Designing a minibinder against a bacterial DinB-like protein

The target was a bacterial DinB-like domain-containing protein, or possibly one domain of it. Its binding site spread over several helices and neighbouring loops, mixing aromatic patches with charged side chains.

Target sequence: MTMPQEERDRIRSYLVTVANRLSIPELVEKVRQDVLPLREAALAVPAERFSERPAPGEWSAAEVLGHVLEMNEWGADAIEAVLEERPLPAPPSDEVGATARQLPESAEAFWAAFEPRREALLARVLRTEGNEHLDRKLRHPFFGDLSWREWLLFMRVHDLDHLRQVQAIARAFGAST

Starting binder, 63 residues: SEIEAFLRKFFGYPPGADLSDDDDGSSYGFLRLRRRAARYRLTPDQIDAYLDDPDASEAELRR

Predicted complex (target, then binder):
Amino acid sequence: MTMPQEERDRIRSYLVTVANRLSIPELVEKVRQDVLPLREAALAVPAERFSERPAPGEWSAAEVLGHVLEMNEWGADAIEAVLEERPLPAPPSDEVGATARQLPESAEAFWAAFEPRREALLARVLRTEGNEHLDRKLRHPFFGDLSWREWLLFMRVHDLDHLRQVQAIARAFGAST
Amino acid sequence: SEIEAFLRKFFGYPPGADLSDDDDGSSYGFLRLRRRAARYRLTPDQIDAYLDDPDASEAELRR
């Protein structure tokens, strides 16, 4: 209660403060610049080990990046639904490692699926004045209700979390010959 | 715990992942950020800088 509440509130304050202060081009650039290292981290995983778990209790690069694809697609669909005044998509599956998407079998397959969807979202965001539909909230299970701007900035936080995870996988395989 | 179950479900962390470790070499960047932000009372701008360059920010916090 105490530790998660204070930690949640401080990260939430970042999302609210920064997402609402940045101009739309600045917000898009912040999100866009932080995803390019994902491609490099995925490529750093040896291709023949992309679907191999590095240790018991850890996911493979394929499993992690499949989750990243699912959350990218859901987040993009949700933000676009708010902007287009459409019903929100069904929530993602709550099974760990389960996804409606087939897992990527390579870094190239990951990026081929990830990049076009992300760029379509960012292009849509760039067409806004920035203040449309801010009262229509997206419910985050950890941070509570967020506007689409705040959710977009959260997607940066989510990307960076799994970037570190994929980098660790690449390092684990680099230690073996 | 409930927060561990939430993080595993929402962030897709595997069941055996050590969510208690936010120190050197942690592969769970959100856990690390969360703990640093609370421990050092980071402002929104400091959190933004941390996300831009975690290694530089860790060095700064240790000064």

All structures and effects described here were computed rather than measured.

At the start, the binder's first helix lay against target Pro141, Phe142 and Phe154, and the following loop passed target Trp59. Its second helix began at target Asp161, while its third covered target Tyr14. Each round mutated the working design, meaning the best binder so far.

Round 1. The predicted interaction between the target and the Ser27→Asn/Arg41→Tyr variant was essentially unaffected. In the binder's loops, Asn27 rested on target Ala168, which serine had only grazed, and Tyr41 lay against target Arg10 as arginine had. Neither mutation was kept.

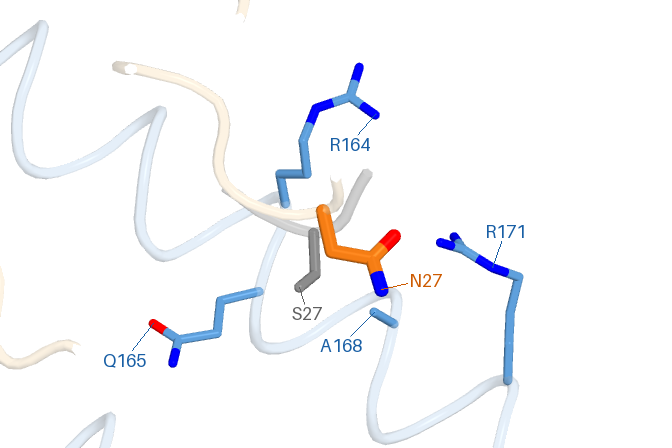
Ser27→Asn near target Arg164, Gln165 and Ala168, with the old side chain gray, the new one orange and target residues blue. Only one of the repeated predictions is pictured each time, with dashes for its possible hydrogen bonds; a bond that most other predictions lack is treated as absent in the text.

Round 2. In this binder, Phe10→Trp/Asp48→Glu did not appreciably alter modelled binding and was set aside. In the first helix, Trp10 reached target Pro92 and Trp151 but left His140 and Phe154. In the third, Glu48 kept the salt bridge to target Lys30 but lost the one to Arg156 and the hydrogen bond to Tyr14. Gains and losses may have cancelled.

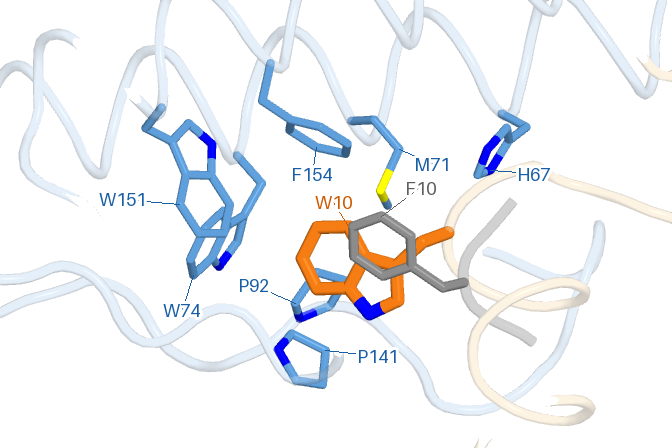
Phe10→Trp among target Met71, Pro92, Pro141, Trp151 and Phe154.

Round 3. In silico, the Lys9→Ser/Phe10→Trp variant's affinity was on par with the working design, which stayed in place. Ser9 gave up lysine's salt bridge to target Asp94, while Trp10 touched target Trp74, Pro92 and Trp151. This pocket apparently accepted either aromatic ring.

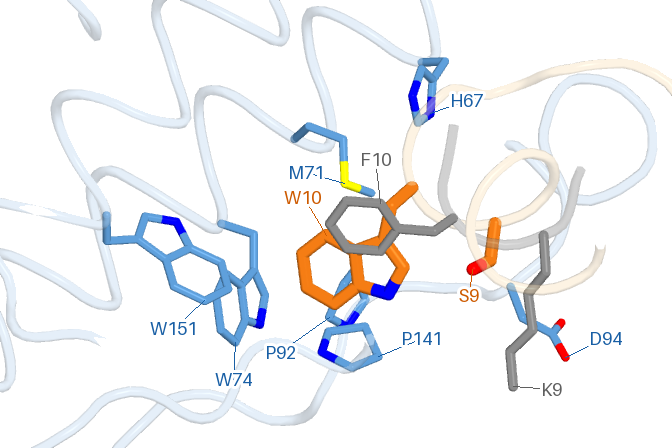
Lys9→Ser/Phe10→Trp beside target Trp74, Pro92, Asp94 and Trp151.

Round 4. Against the target, the Leu42→Ile/Pro44→Glu form was predicted to perform far worse than the working design. The backbone of binder Leu42 had hydrogen-bonded to target Arg10, and binder Pro44, opening the third helix, had rested on target Tyr14 and Thr17. A charge may have suited that spot poorly, but the variant could not be placed reliably, so its contacts were unknown.

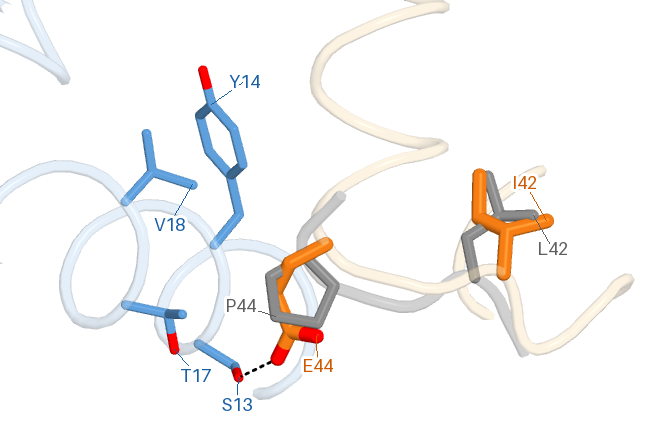
Leu42→Ile/Pro44→Glu with target Ser13, Tyr14, Thr17 and Val18.

Round 5. For the Tyr28→Ala/Asp48→Leu variant, expected binding deteriorated sharply, and no trustworthy arrangement emerged. Alanine could not supply the loop tyrosine's hydrogen bond to target Glu58, nor could leucine replace aspartate's salt bridges to target Lys30 and Arg156. Either loss could have mattered.

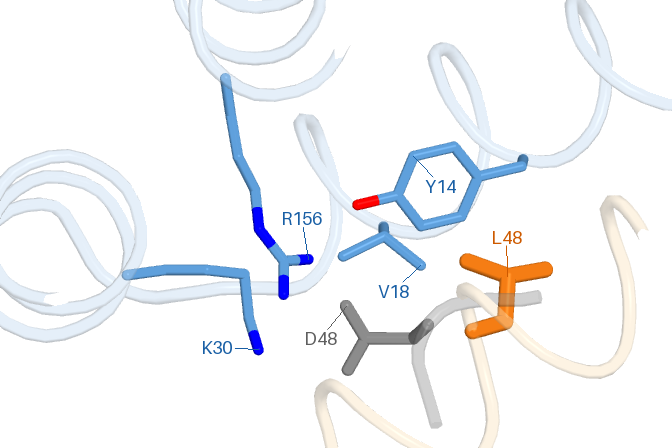
Asp48→Leu, laid onto the earlier design's pose, near target Tyr14, Lys30 and Arg156.

Round 6. The computed interaction with the Tyr13→Arg/Leu42→Arg variant suffered badly. Binder Tyr13 had hydrogen-bonded to target Asp161 from the first loop, and position 42 had adjoined target Arg10, where another positive charge might be repelled. With no dependable model of the complex, the cause stayed uncertain.

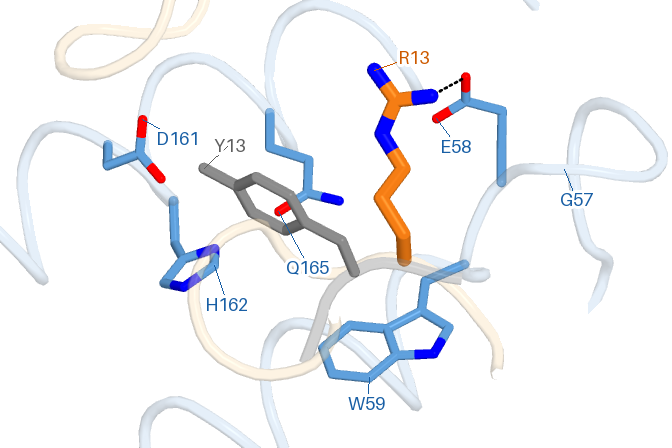
Tyr13→Arg near target Glu58, Trp59 and Asp161.

Round 7. Pro44→Ala/Asp48→Pro greatly reduced predicted binding, leaving no credible placement. Both original residues had touched target Tyr14. Proline at 48 removed the charge facing target Lys30 and Arg156 and, lacking a backbone amide hydrogen, may also have disrupted the third helix.

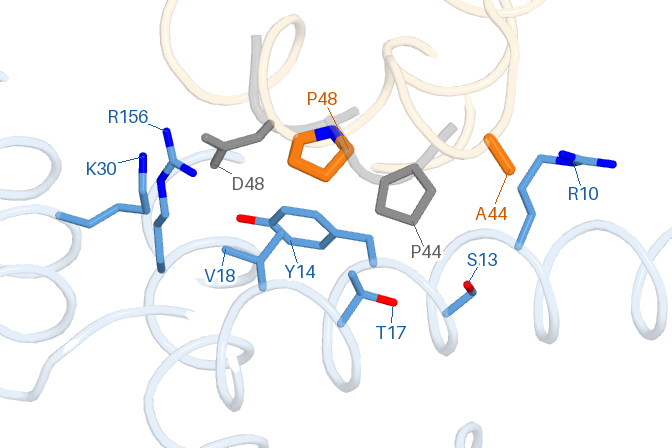
Pro44→Ala/Asp48→Pro, laid onto the earlier design's pose, with target Tyr14, Thr17, Lys30 and Arg156.

Round 8. In silico, the Phe11→Met variant's affinity improved over the working design, and the mutation was carried forward. At the end of the first helix, Met11 kept the backbone hydrogen bonds to target His67 and His162 and the packing against His158 and Asp161, but left Phe154. Binder Phe10 now reached target Trp151, suggesting that the slimmer, flexible methionine let its neighbour settle better.

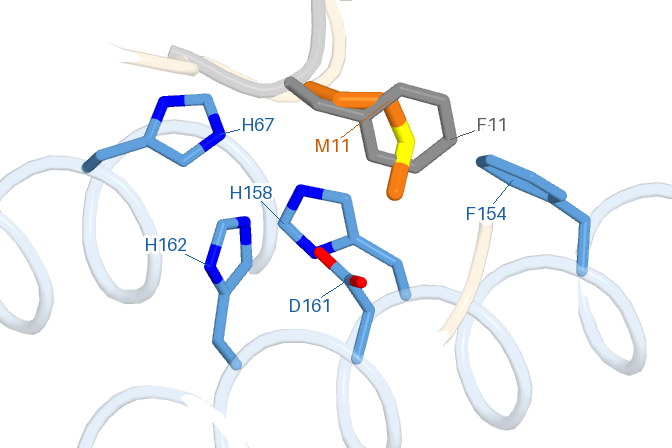
Phe11→Met among target His67, Phe154, His158, Asp161 and His162.

Round 9. The Gly29→Arg form performed worse than the working design in the predictions. At the start of the second helix, Arg29 preserved glycine's backbone hydrogen bond to target Asp161 but pressed against target Arg164. Repulsion between the positive charges probably outweighed the added packing.

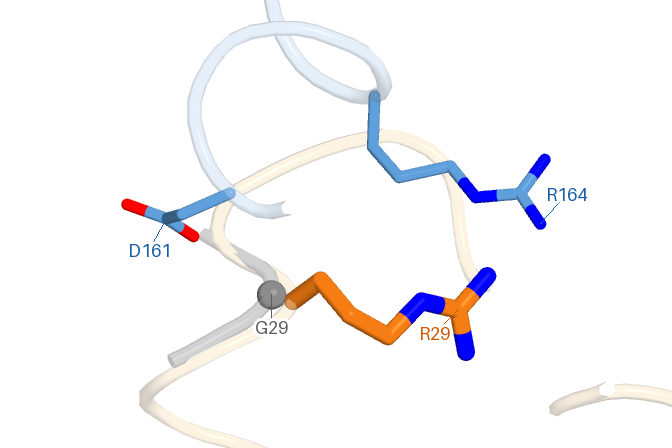
Gly29→Arg beside target Asp161 and Arg164.

Round 10. For the Ser27→Pro/Arg34→Met variant, predicted binding improved, and both mutations joined the working design. In the second helix, Met34 lost arginine's salt bridge to target Glu7 but still touched that residue, and it took over contact with target Phe142 from binder Phe30. Pro27, like serine, hardly met the target, though it may have stiffened the loop, where binder Asp24 gained a backbone hydrogen bond to target Arg164. Neither mutation could be credited alone.

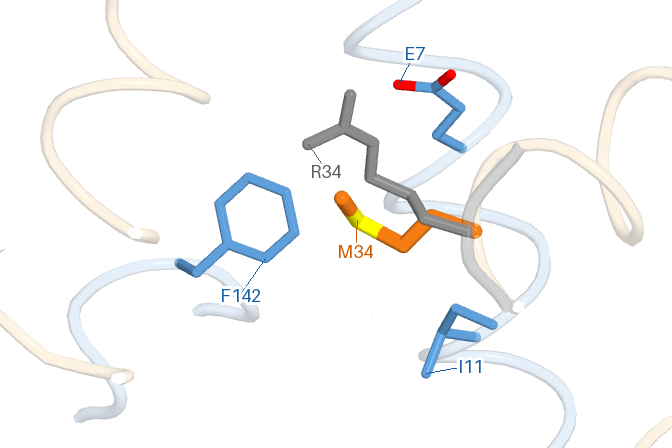
Arg34→Met with target Glu7, Ile11 and Phe142.

Round 11. The modelled interaction with the Tyr13→Arg/Phe30→Tyr variant suffered heavily. Arg13 left target Asp161 for a salt bridge with Glu58. In the second helix, Tyr30 lost phenylalanine's packing against target Ile11, Phe143 and Val157, perhaps because its hydroxyl fitted poorly in that nonpolar pocket.

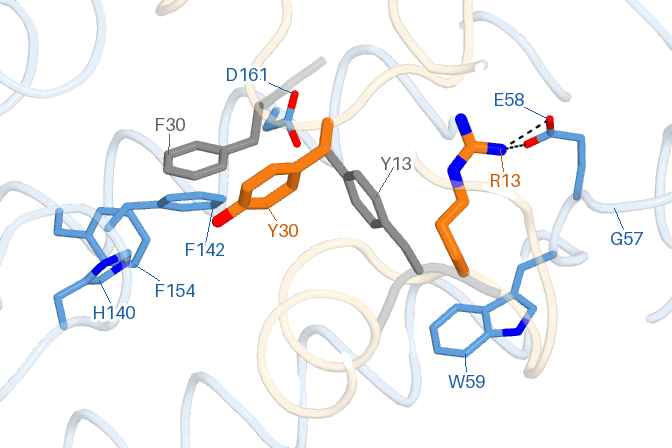
Tyr13→Arg/Phe30→Tyr, with the old binder laid onto the new pose, near target Glu58, Phe154 and Asp161.

Round 12. In this binder, Gly16→Asn/Ala37→Glu left computed binding about the same and was not kept. Asn16, like glycine, only skimmed target Gly57. In the second helix, Glu37 reached further than alanine and formed a salt bridge with target Arg10, but its closeness to the negative target Glu7 may have offset that gain.

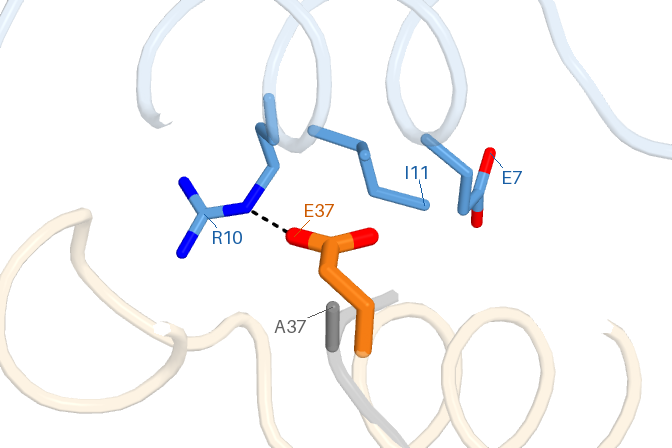
Ala37→Glu near target Glu7, Arg10 and Ile11.

Round 13. The Gly16→Ser variant's predicted affinity roughly matched that of the working design, which was retained. The loop serine hydrogen-bonded to target Gly57 through both backbone and side chain, where glycine had made little contact. Such bonds often just replace bonds to water, which might explain the lack of benefit.

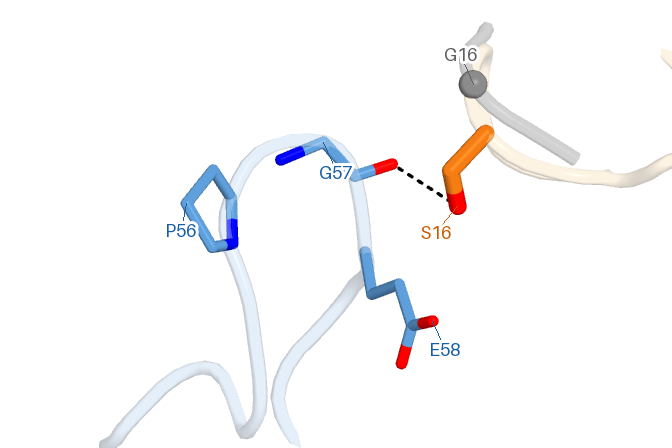
Gly16→Ser beside target Pro56, Gly57 and Glu58.

Round 14. Against the target, the Met34→Phe form was predicted to perform on a par with the working design, so methionine stayed. The ring covered the same target residues, Glu7 and Phe142, suggesting that either large nonpolar side chain could serve.

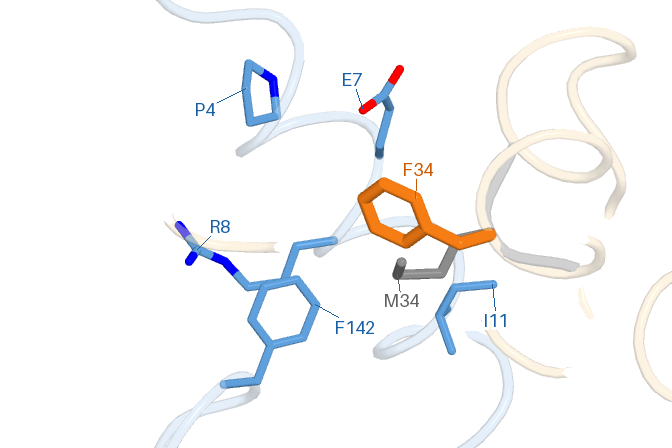
Met34→Phe with target Glu7, Ile11 and Phe142.

Round 15. For the Phe30→Lys variant, expected binding deteriorated severely. Lys30 held the backbone hydrogen bond to target Asp161 but lost the ring's packing against target Ile11, Phe143 and Val157. The binder shifted, and its Phe10 and Met11 also lost contacts, implying that Phe30 was a hydrophobic anchor that a charged chain could not replace.

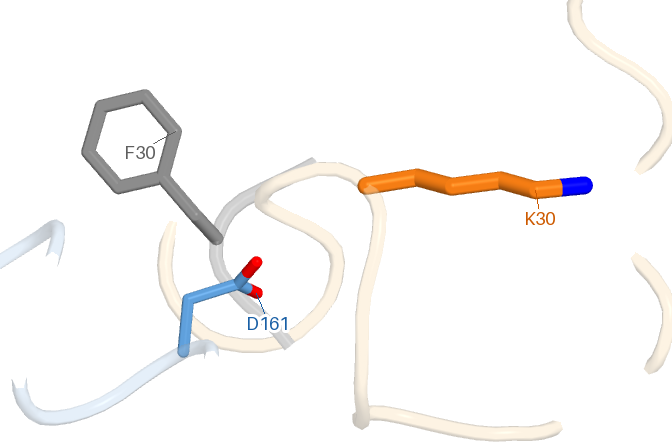
Phe30→Lys near target Asp161, with the old binder laid onto the new pose.

Round 16. The predicted interaction with the Lys9→Tyr/Pro44→Leu variant suffered greatly. Tyr9 spread from target Asp94 onto Pro92 and Ser93. Leu44 kept target Tyr14 and Thr17 but lost Ser13, and binder Arg41 came away from target Arg10. Proline may have shaped the entry to the third helix, although it was never replaced on its own.

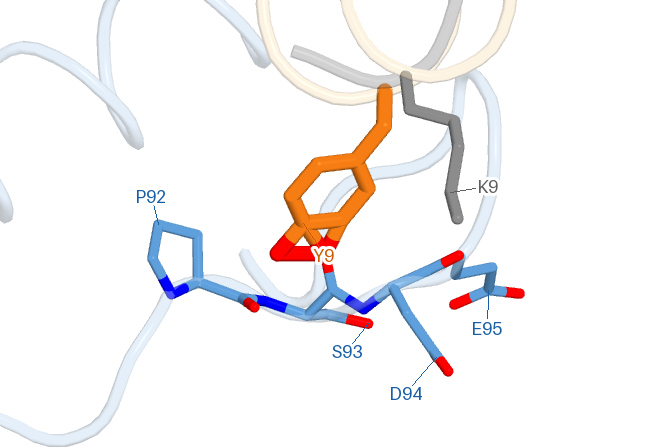
Lys9→Tyr beside target Pro92, Ser93 and Asp94.

Round 17. Tyr13→Arg alone reduced modelled binding. A salt bridge replaced tyrosine's hydrogen bond and packing with target Asp161, and binder Pro15 lost touch with target Trp59. Charge pairing apparently could not make up for the ring. The steeper fall in round 11 suggested that Tyr30 had done further harm there.

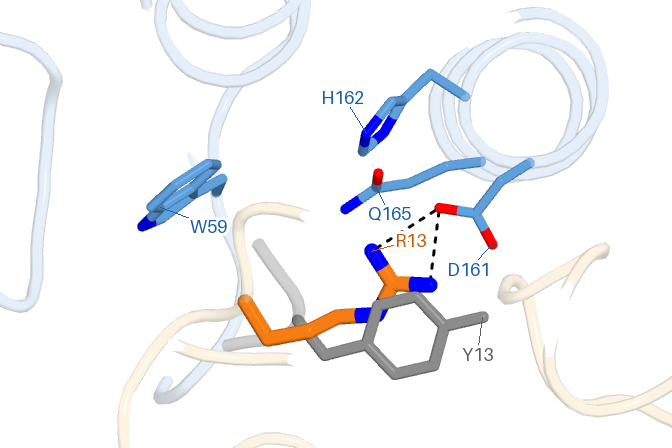
Tyr13→Arg with target Trp59, Asp161 and His162.

Round 18. In silico, the Pro27→Ser/Met34→Ala variant's affinity declined relative to the working design. Position 27 remained at the fringe of the interface, while the short Ala34 touched target Glu7 but no longer Phe142. Lost nonpolar contact was a plausible cause, as was a looser loop.

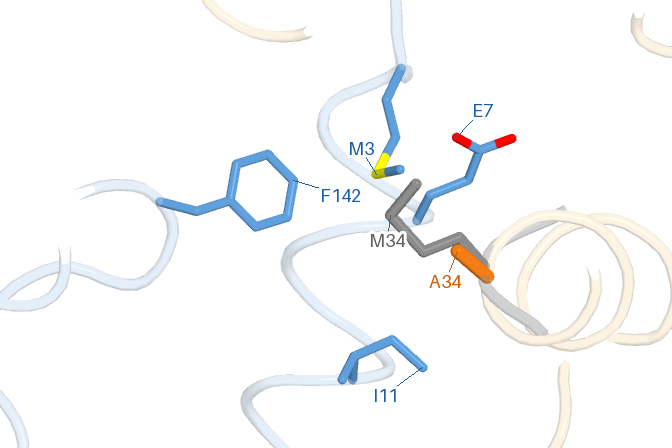
Met34→Ala near target Glu7, Ile11 and Phe142.

Round 19. The Gly16→Ser/Gly29→Leu form was predicted to perform better than the working design, and both mutations were kept. Ser16 hydrogen-bonded to target Gly57 and Glu58. Leu29 retained the backbone bond to target Asp161 and added packing against target Leu160 and Arg164, without the charge that arginine had brought in round 9. Since Ser16 alone had been neutral, the gain probably came from Leu29 or from the pair together.

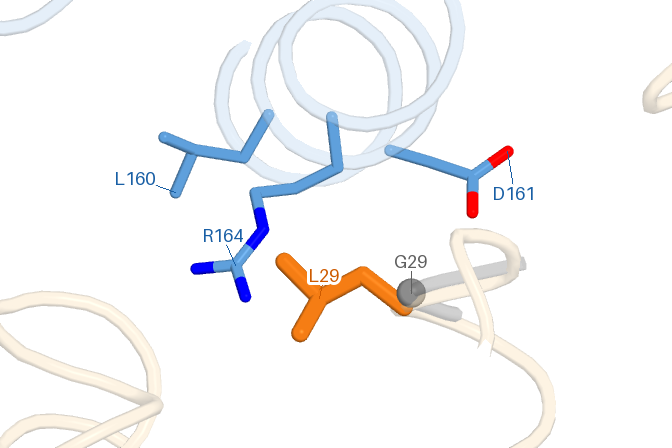
Gly29→Leu against target Leu160, Asp161 and Arg164.

The best design overall carried Phe11→Met/Gly16→Ser/Ser27→Pro/Gly29→Leu/Arg34→Met. Its predicted binding was far better than that of the start, and its interface was modelled with confidence.

Final sequence: SEIEAFLRKFMGYPPSADLSDDDDGSPYLFLRLMRRAARYRLTPDQIDAYLDDPDASEAELRR

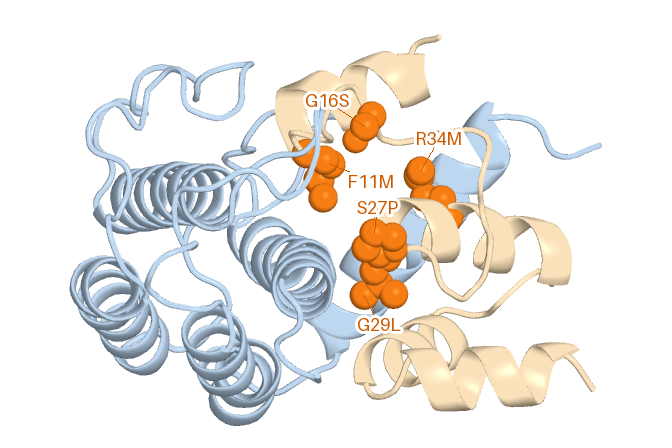
The final complex, with the target pale blue, the binder pale orange and side chains that differ from the start as orange spheres.

For this target, the predictions favored a nonpolar centre on the binder: phenylalanine at 30 against target Ile11, Phe143 and Val157, an aromatic ring at 10, and methionine at 11 beside target His158. The favored combinations also placed leucine at 29 against target Leu160 and a large nonpolar residue at 34 against target Phe142, alongside proline at 27. Around that centre, they retained binder Tyr13 at target Asp161, binder Pro44 on target Tyr14, and an acidic residue at 48 facing target Lys30, though the evidence for 44 and 48 came only from paired mutations. The predictions argued against positive charges at binder positions 13, 29 and 30, and gave little reward for extra polar contacts at the rim alone.